# Mutating an antibody Fv against a Micromonospora flavin reductase

Target, a flavin reductase from Micromonospora (possibly just one domain): MSTHGPVLPIWSCDGCGAPWPCATRRRELQAEFVDAPMSLALYMGSQFVRAAEDLTRAPAGTLHRRFLGWLR

Starting Fv: VH: QVQLQQSGAELVKPGASVKLSCKASGYTFTSYLIYWVKQRPGQGLEWIGEINPKNDKTNFNEKFKSKATLTVDKSSSTAYMQLSSLTSEDSAVYYCTRPNGRDYWGQGTLVTVSA VL: DIQMTQSPASLSVSVGETVTITCRASENIDDFLAWYQQKQGKSPQLLVYAADLLIDGVPSRFSGSGSGTQYSLKINSLQSEDFGSYYCQHVDDDTKTFGGGTKLEIK

A model of the two together, with the target as the first chain:
């Protein structure tokens, strides 16, 4: 179980206080999904939708970049 | 209501140590990190380090790694910072803060190092 | 180590003006940046998180922007209560680094 989960509703990292997903969590997820990039994209897309419900003051384009822009 | 209440001002001699406290109330102490921040008079902010009260994990600014020791007492919801081998460069206001969304700051503790 | 270079160091402006404060990181920080306000004699307060997320209760005249290595805090139609010091902070998973600060003074 990761110690770098989101603190709702602000979506900061529980383990380090950085915006979730923090650098540590991104590395963990890339390793967990090393052979399944589409599964990672679907997981992060679901998290983006949840975050958009909480972070109503966040610009949509930059929220999209935060949750999905680091995927390649 | 969330509150971080810090200990009172300290006047100490060079070479001594001091232990500052930060008592938290109004929230679940183990669910949030505590940061410590230094501000010398008329100067900017420096992040000293952080502690996770859930598991005692710490991270430090390398500048402060040998200067500061961070601990918590879960039973009293209190965070501590000990500063060792004090010099005049350590004279500052020290804040504790609970980050993550709506941040809360203690009122600060003035430490004065004087011969 | 990531350095945060904040500019200007001080700024003299009048009520009603628009102010922009800039923070530059020595390498890409992926929007892991916060902005704080500190009024004279008070503890700092968080204004912006994750580069552009305005904290609840912060007036909409404040906005954060930027990406990569270059970030800005903009204050439209400056009010008398906005004078004070402003700090950016890189909020990394290990360490956090404040910029040098910007003192915003009445002209």
């Amino acid at each position: 179980m990761s110690t770098h989960g989101p603190v709702l509703p602000i979506w900061s990292c529980d383990g380090c206080g950085a915006p979730w997903p923090c650098a540590t969590r991104r590395r963990e997820l890339q390793a967990e999904f090393v052979d399944a990039p589409m599964s990672l994209a679907l997981y992060m897309g679901s998290q983006f939708v949840r975050a958009a419900e909480d972070l109503t003051r966040a610009p949509a384009g930059t929220l999209h970049r935060r949750f999905l822009g680091w995927l390649r | 209501q969330v509150q971080l209440q810090q200990s009172g001002a300290e006047l100490v001699k060079p070479g001594a140590s001091v232990k500052l406290s930060c008592k938290a109330s109004g929230y679940t102490f183990t669910s949030y990190l505590i940061y410590w921040v230094k501000q010398r008079p008329g100067q900017g902010l420096e992040w000293i380090g952080e502690i996770n009260p859930k598991n005692d994990k710490t991270n430090f600014n390398e500048k402060f790694k040998s200067k500061a020791t961070l601990t918590v007492d879960k039973s009293s919801s209190t965070a501590y910072m000990q500063l060792s081998s004090l010099t005049s460069e350590d004279s500052a206001v020290y804040y504790c803060t609970r980050p993550n969304g709506r941040d809360y700051w203690g009122q600060g503790t003035l430490v004065t190092v004087s011969a | 180590d990531i350095q945060m270079t904040q500019s200007p160091a001080s700024l003299s402006v009048s009520v009603g003006e628009t102010v922009t404060i800039t923070c530059r990181a020595s390498e890409n920080i992926d929007d892991f940046l916060a902005w704080y306000q500190q009024k004279q004699g008070k503890s700092p307060q968080l204004l912006v998180y994750a580069a552009d997320l305005l904290i609840d209760g912060v007036p909409s005249r404040f906005s954060g922007s930027g990406s990569g290595t270059q970030y800005s805090l903009k204050i439209n139609s400056l009010q008398s209560e906005d004078f004070g010091s402003y700090y950016c902070q890189h909020v990394d998973d290990d360490t956090k680094t404040f910029g040098g600060g910007t003192k915003l003074e009445i002209k």

The site combines a loop stretch from Val7 to Cys22, helical residues from Ala23 to Arg27, and a second patch from Leu55 to Arg66. Binder residues are marked HC (heavy chain) or LC (light chain), and unmarked residues belong to the target. Numbering is sequential along each chain.

However plausible they look, all structures and binding effects here are computed, not measured. Each mutant is compared with the template, meaning the best design so far.

## HC Y32L, HC G101D and LC I55Y

Predicted affinity decreases sharply. LC Ile55 makes a backbone hydrogen bond to Arg57, whereas the tyrosine finds no steady partner. HC Leu32 packs on Ile10, and HC Asp101 only grazes the target. The pose also shifts and the LC Asp31 salt bridge to Arg65 breaks, so no single mutation can be blamed.

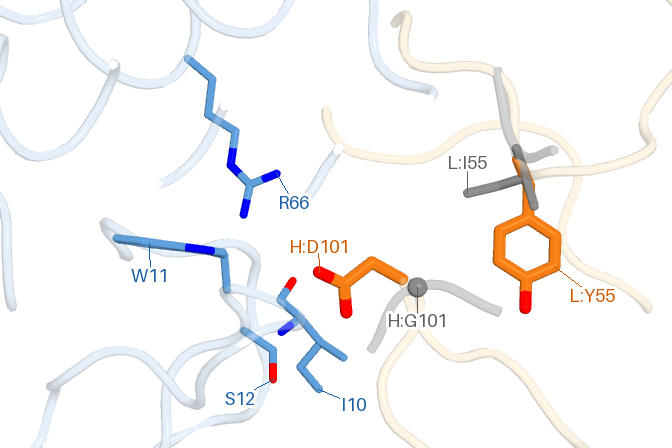
HC G101D and LC I55Y near Ile10, Trp11, Ser12 and Arg66, with the old binder overlaid on the new pose (old side chains gray, new ones orange, target blue). These views use one predicted model apiece and draw its polar contacts as dashes; the text counts only contacts that most of the models share.

## LC L53W

This mutation is predicted to be harmful. In CDR-L2, the leucine nestles against Leu55, Arg57 and Ala58. Tryptophan reaches Ile10 but gives up Arg57, suggesting that a broad ring fits this spot less well.

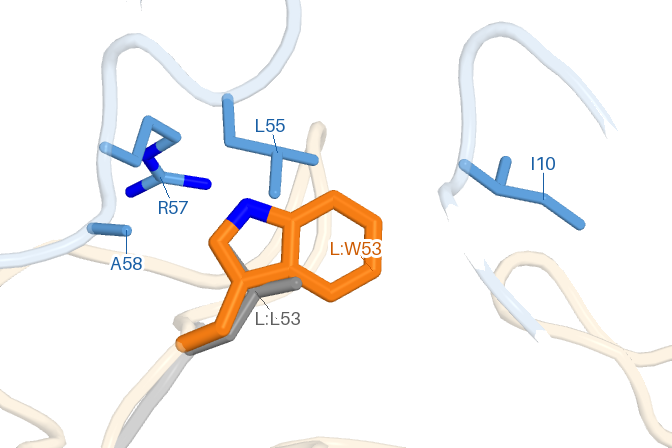
LC L53W with Ile10, Leu55, Arg57 and Ala58.

## LC D52W

Predicted affinity increases, and this mutant becomes the template. Both side chains pack on Pro59 and Thr62, though only aspartate hydrogen-bonds to Thr62. Covering the proline with an aromatic ring probably outweighs that bond.

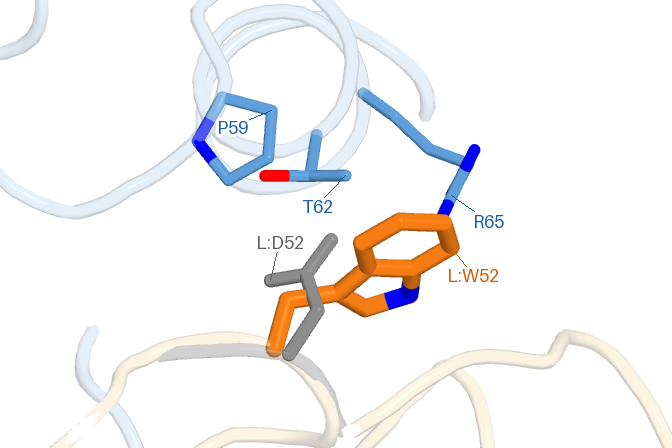
LC D52W beside Pro59, Thr62 and Arg65.

## LC V91I, LC D92K and LC K96I

Together, these CDR-L3 mutations are predicted to be very harmful. LC Ile91 keeps the packing on Ala18, and LC 92 stays marginal. LC Ile96 cannot replace the lysine's hydrogen bond to the Cys16 backbone, and several CDR-L2 contacts with Arg57 disappear. Their separate contributions are unresolved.

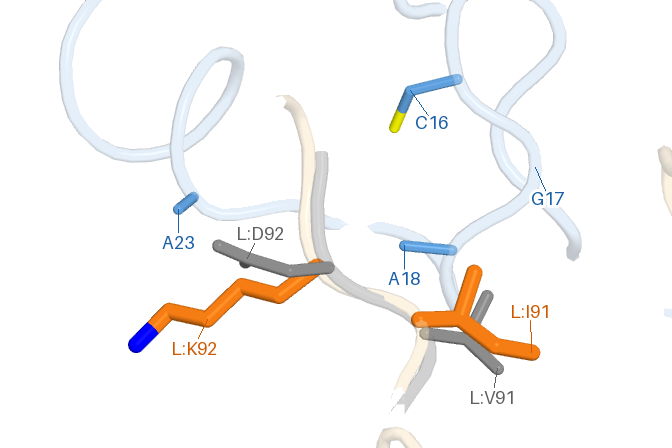
LC V91I and LC D92K near Cys16, Gly17, Ala18 and Ala23.

## LC K96R

Even this conservative swap decreases predicted affinity. Arginine keeps the bond to Cys16, but LC Leu53, LC Leu54 and LC Ile55 lose contacts with Arg57. The bulkier group may alter how the light chain sits.

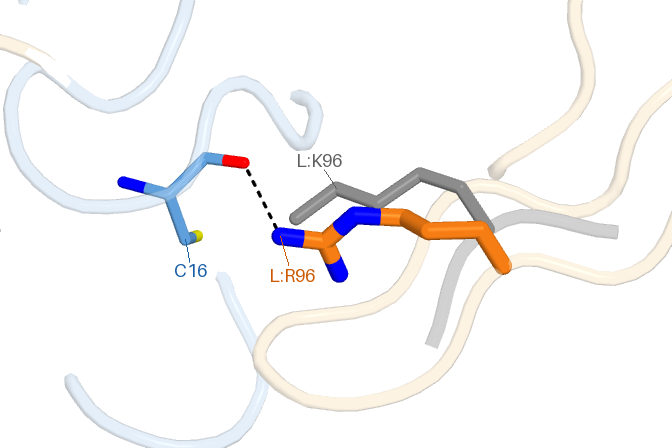
LC K96R next to Cys16.

## LC D92S

The result is a large decrease in predicted affinity. The aspartate only brushes Cys16, Ala18 and Ala23, and serine brushes Ala23 alone, which explains little. The effect may be indirect: LC Asp93 loses packing on Cys16 and Cys22, and LC Leu53 leaves Arg57.

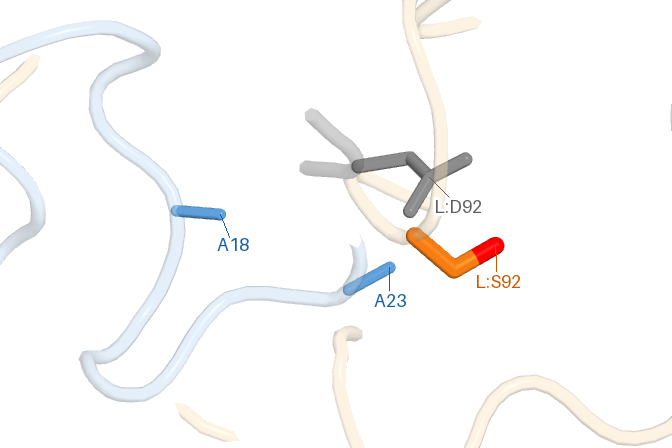
LC D92S with Ala18 and Ala23.

## HC S31D, HC L33Y and HC G101P

This combination is predicted to be strongly harmful. HC 31 remains at the fringe of Asp14, now with a like charge. HC Tyr33 retains Gly15 but loses the leucine's contact with Cys16. HC Pro101 gains packing on Val7 and Ile10, while neighbouring HC Asn100 loses its backbone bond to Ser12. Any of these could matter.

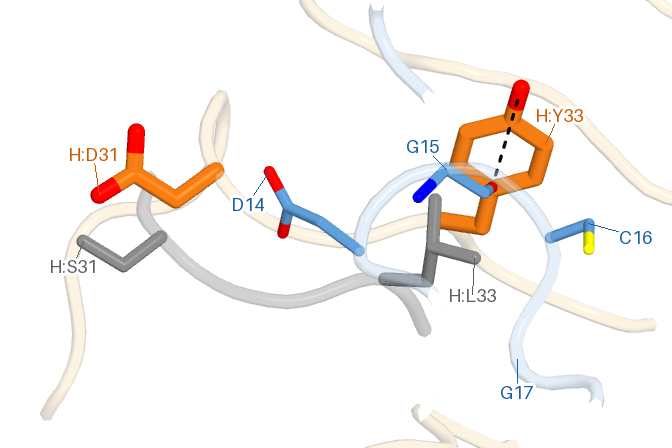
HC L33Y and HC S31D near Asp14, Gly15, Cys16 and Gly17.

## LC D93F

Predicted affinity decreases steeply. The aspartate hydrogen-bonds to Thr24 and its backbone, forms a salt bridge with Arg27, and packs on Cys16, Cys22 and Ala23. Phenylalanine rests on Pro19 and Arg26 instead, which apparently cannot compensate for that polar network.

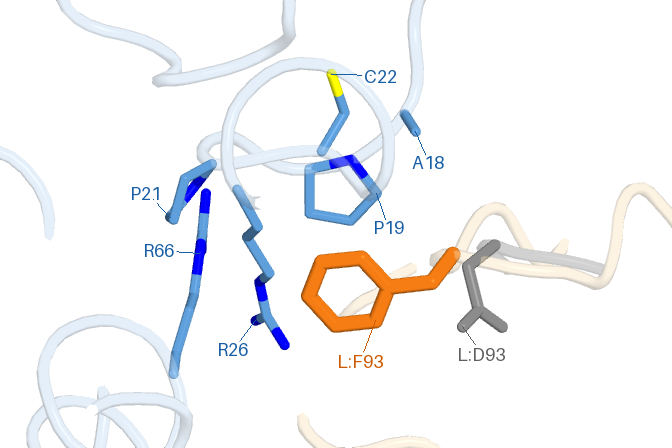
LC D93F near Pro19, Pro21, Cys22 and Arg26, with the old binder overlaid on the new pose.

## LC D31G, LC F32Y and LC L53F

The triple mutant is predicted to be very harmful. In CDR-L1, glycine removes the salt bridge to Arg65, while LC Tyr32 trades packing on Cys22 for hydrogen bonds to Arg26 and the Pro21 backbone. LC Phe53 misses Arg57, as tryptophan does. The losses seem to outweigh the new bonds.

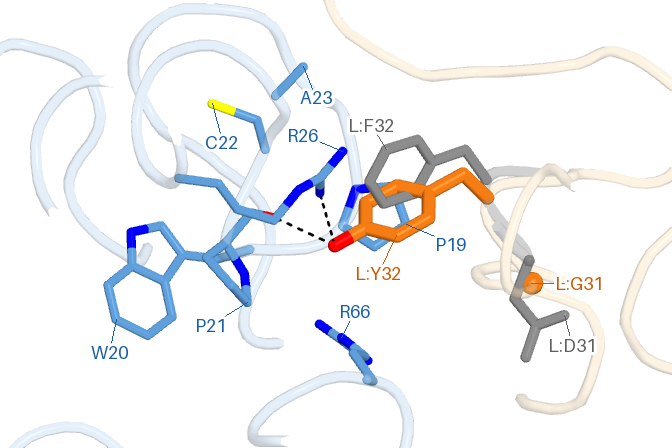
LC F32Y and LC D31G with Pro19, Pro21, Cys22 and Arg26.

## HC N100H

This CDR-H3 mutation is predicted to be helpful and joins LC D52W in the template. The asparagine residue bonds to Ser12 through a backbone interaction. Histidine also hydrogen-bonds to Ser12 and adds packing on Val7 and Asp14, so a polar ring seems to suit this mixed surface. LC Tyr49 and LC Leu53 pick up Ile10 as well.

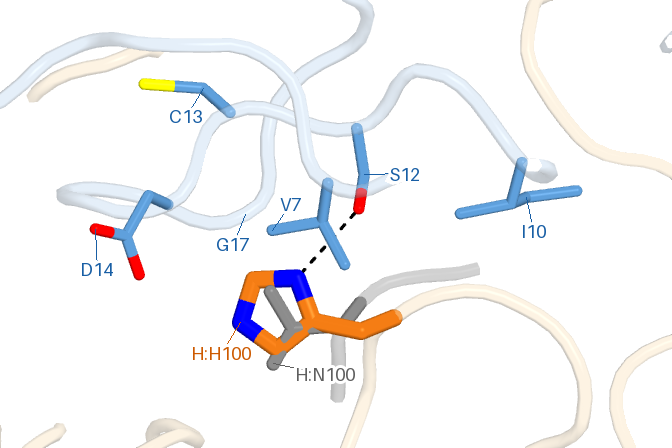
HC N100H among Val7, Ile10, Ser12 and Asp14.

## HC S31L

The swap is predicted to be harmless but brings no gain, so the template stays. Both side chains hardly reach Asp14, leaving leucine little to pack against in this part of CDR-H1.

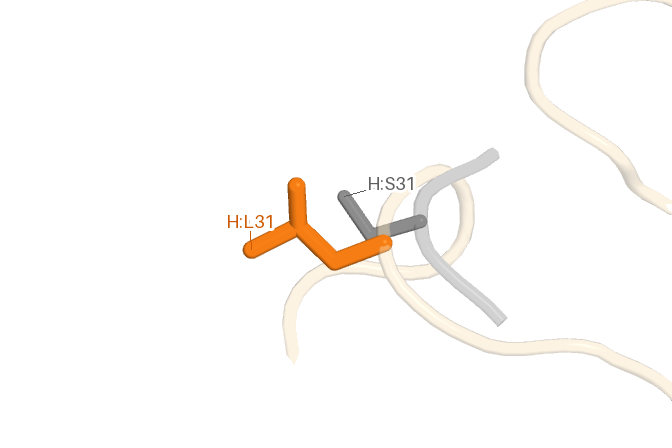
HC S31L, with no target residue close enough to draw.

## LC D92G

Predicted affinity is essentially unchanged, and the mutation is not kept. Like aspartate, glycine only skims Cys16 and Ala18. The charge therefore looks dispensable, at least on this template. The direct contacts do not explain why serine fares so much worse on the earlier one.

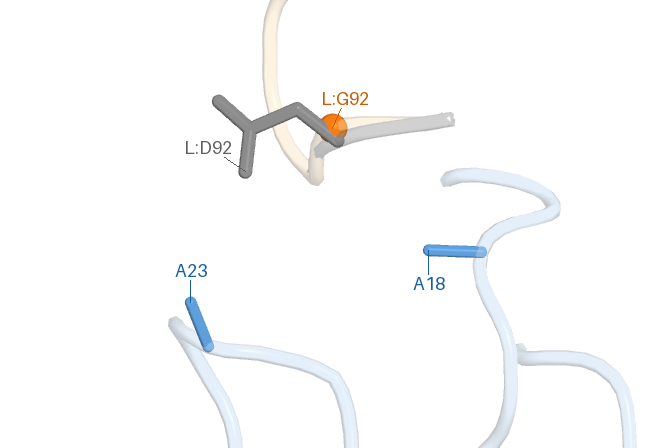
LC D92G near Ala18 and Ala23.

## LC K96L

Here predicted affinity decreases greatly. Leucine cannot hydrogen-bond to the Cys16 backbone and makes no lasting contact, and the LC Leu54 backbone bond to Arg57 goes too. Taken with arginine, this suggests the position needs both a donor and lysine's slim shape.

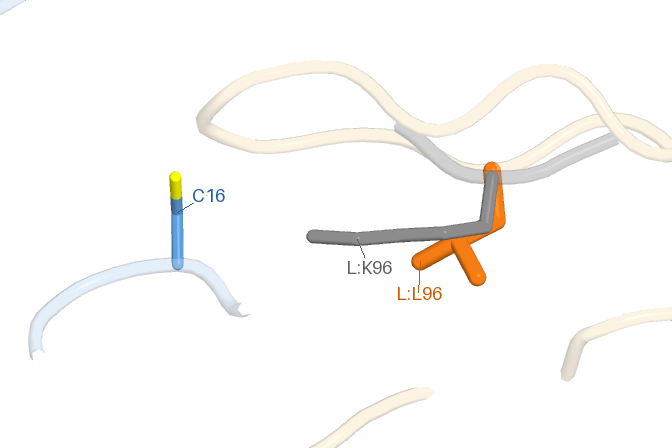
LC K96L beside Cys16.

## HC F29S, HC T30K and LC V91I

Predicted affinity increases, and all three mutations enter the template. Neither CDR-H1 position steadily touches the target before or after, and LC 91 still packs on Ala18. Nearby, HC Tyr32 gains Val7 and HC Pro99 gains Gly17, while LC Leu53 loses Ile10. The loops may settle differently, but the credit cannot be divided, especially as LC V91I also appears in a harmful combination.

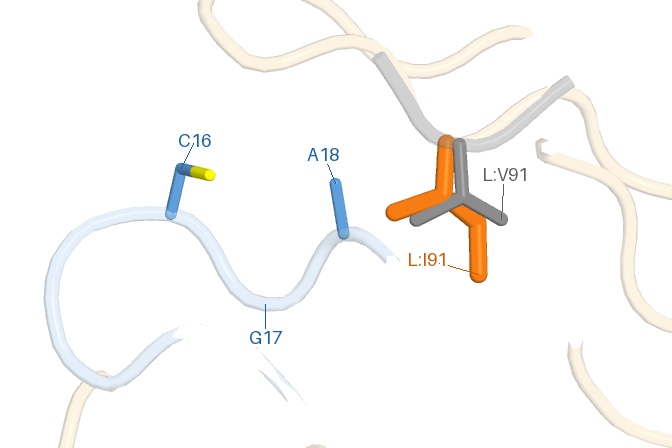
LC V91I with Cys16, Gly17 and Ala18.

## HC K54H, LC Y49I and LC L53M

This set is predicted to be severely harmful. In CDR-H2, histidine gives up the lysine's salt bridge to Asp14. The framework residue LC Tyr49 packs on Ile10, Ser12 and Pro19 and bonds to the Gly17 and Ala18 backbone, whereas isoleucine keeps only Pro19. LC Met53 retains only Leu55. Each loss could contribute.

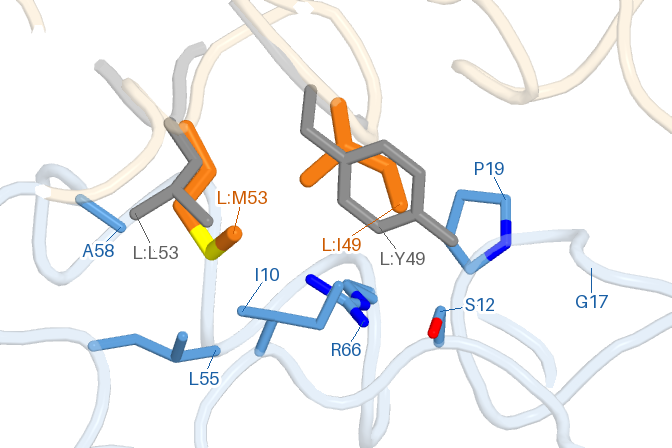
LC Y49I and LC L53M near Ile10, Ser12, Gly17, Pro19, Leu55 and Ala58.

## LC Y49F

Removing the hydroxyl is predicted to be harmless, with no gain to carry forward. The backbone bonds and the Ile10 contact go, but the ring stays on Ser12 and Pro19, so it probably matters more than the hydroxyl. LC Leu53 also leaves Arg57 as LC Trp52 picks it up, so that contact may be replaceable.

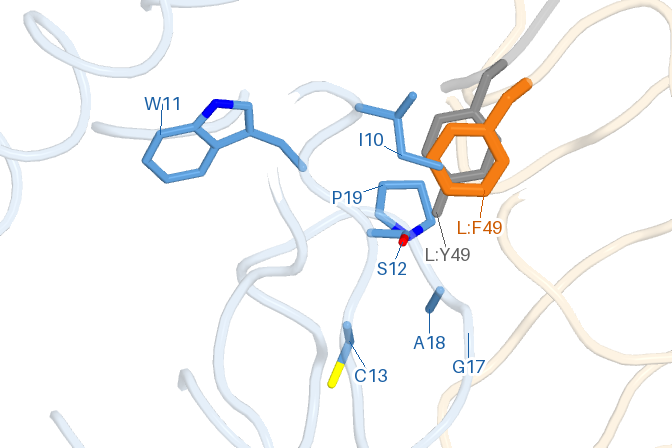
LC Y49F with Ile10, Ser12, Gly17, Ala18 and Pro19.

## LC D93F on the updated template

Predicted affinity decreases. Phenylalanine now packs on Cys16 and Ala23, but again forfeits the bonds to Thr24 and the salt bridge to Arg27. Seeing this on two templates strengthens the case for aspartate.

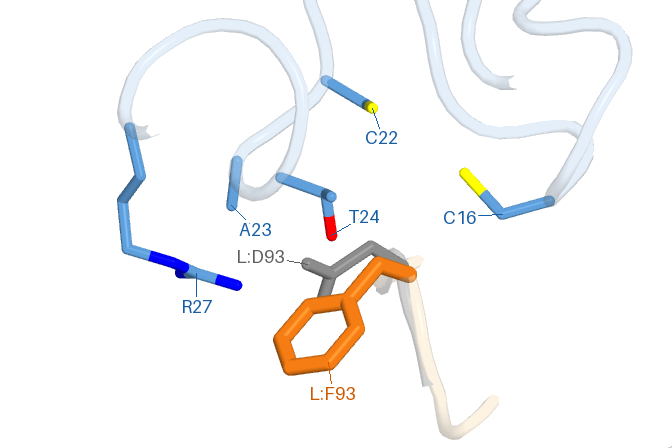
LC D93F near Cys16, Cys22, Ala23, Thr24 and Arg27.

## What this target wants

The best design carries HC F29S, HC T30K, HC N100H, LC D52W and LC V91I. Its predicted affinity is far higher than the starting Fv's, and its interface is modelled with confidence.

Final Fv: VH: QVQLQQSGAELVKPGASVKLSCKASGYTSKSYLIYWVKQRPGQGLEWIGEINPKNDKTNFNEKFKSKATLTVDKSSSTAYMQLSSLTSEDSAVYYCTRPHGRDYWGQGTLVTVSA VL: DIQMTQSPASLSVSVGETVTITCRASENIDDFLAWYQQKQGKSPQLLVYAAWLLIDGVPSRFSGSGSGTQYSLKINSLQSEDFGSYYCQHIDDDTKTFGGGTKLEIK

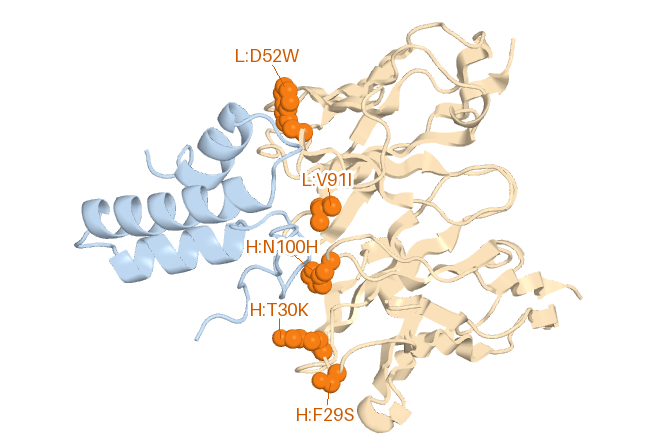
The final complex, with the target pale blue, the binder pale orange and the mutated side chains as orange spheres.

The predictions favor an acid at LC 93 for Thr24 and Arg27, and lysine at LC 96 for the Cys16 backbone. They favor rings in specific places: tryptophan at LC 52 over Pro59, histidine at HC 100 beside Ser12, and tyrosine or phenylalanine at LC 49 on Pro19. Leucine remains the preferred fit at LC 53, next to the CDR-L2 backbone bonds to Arg57. The salt bridges from LC Asp31 to Arg65 and HC Lys54 to Asp14 look worth keeping, although neither is tested alone.

They argue against hydrophobic replacements at LC 93 and LC 96, arginine at LC 96, and extra bulk at LC 53. Peripheral positions need care too: HC 31 accepts leucine and LC 92 accepts glycine, yet serine at LC 92 is predicted to be very harmful.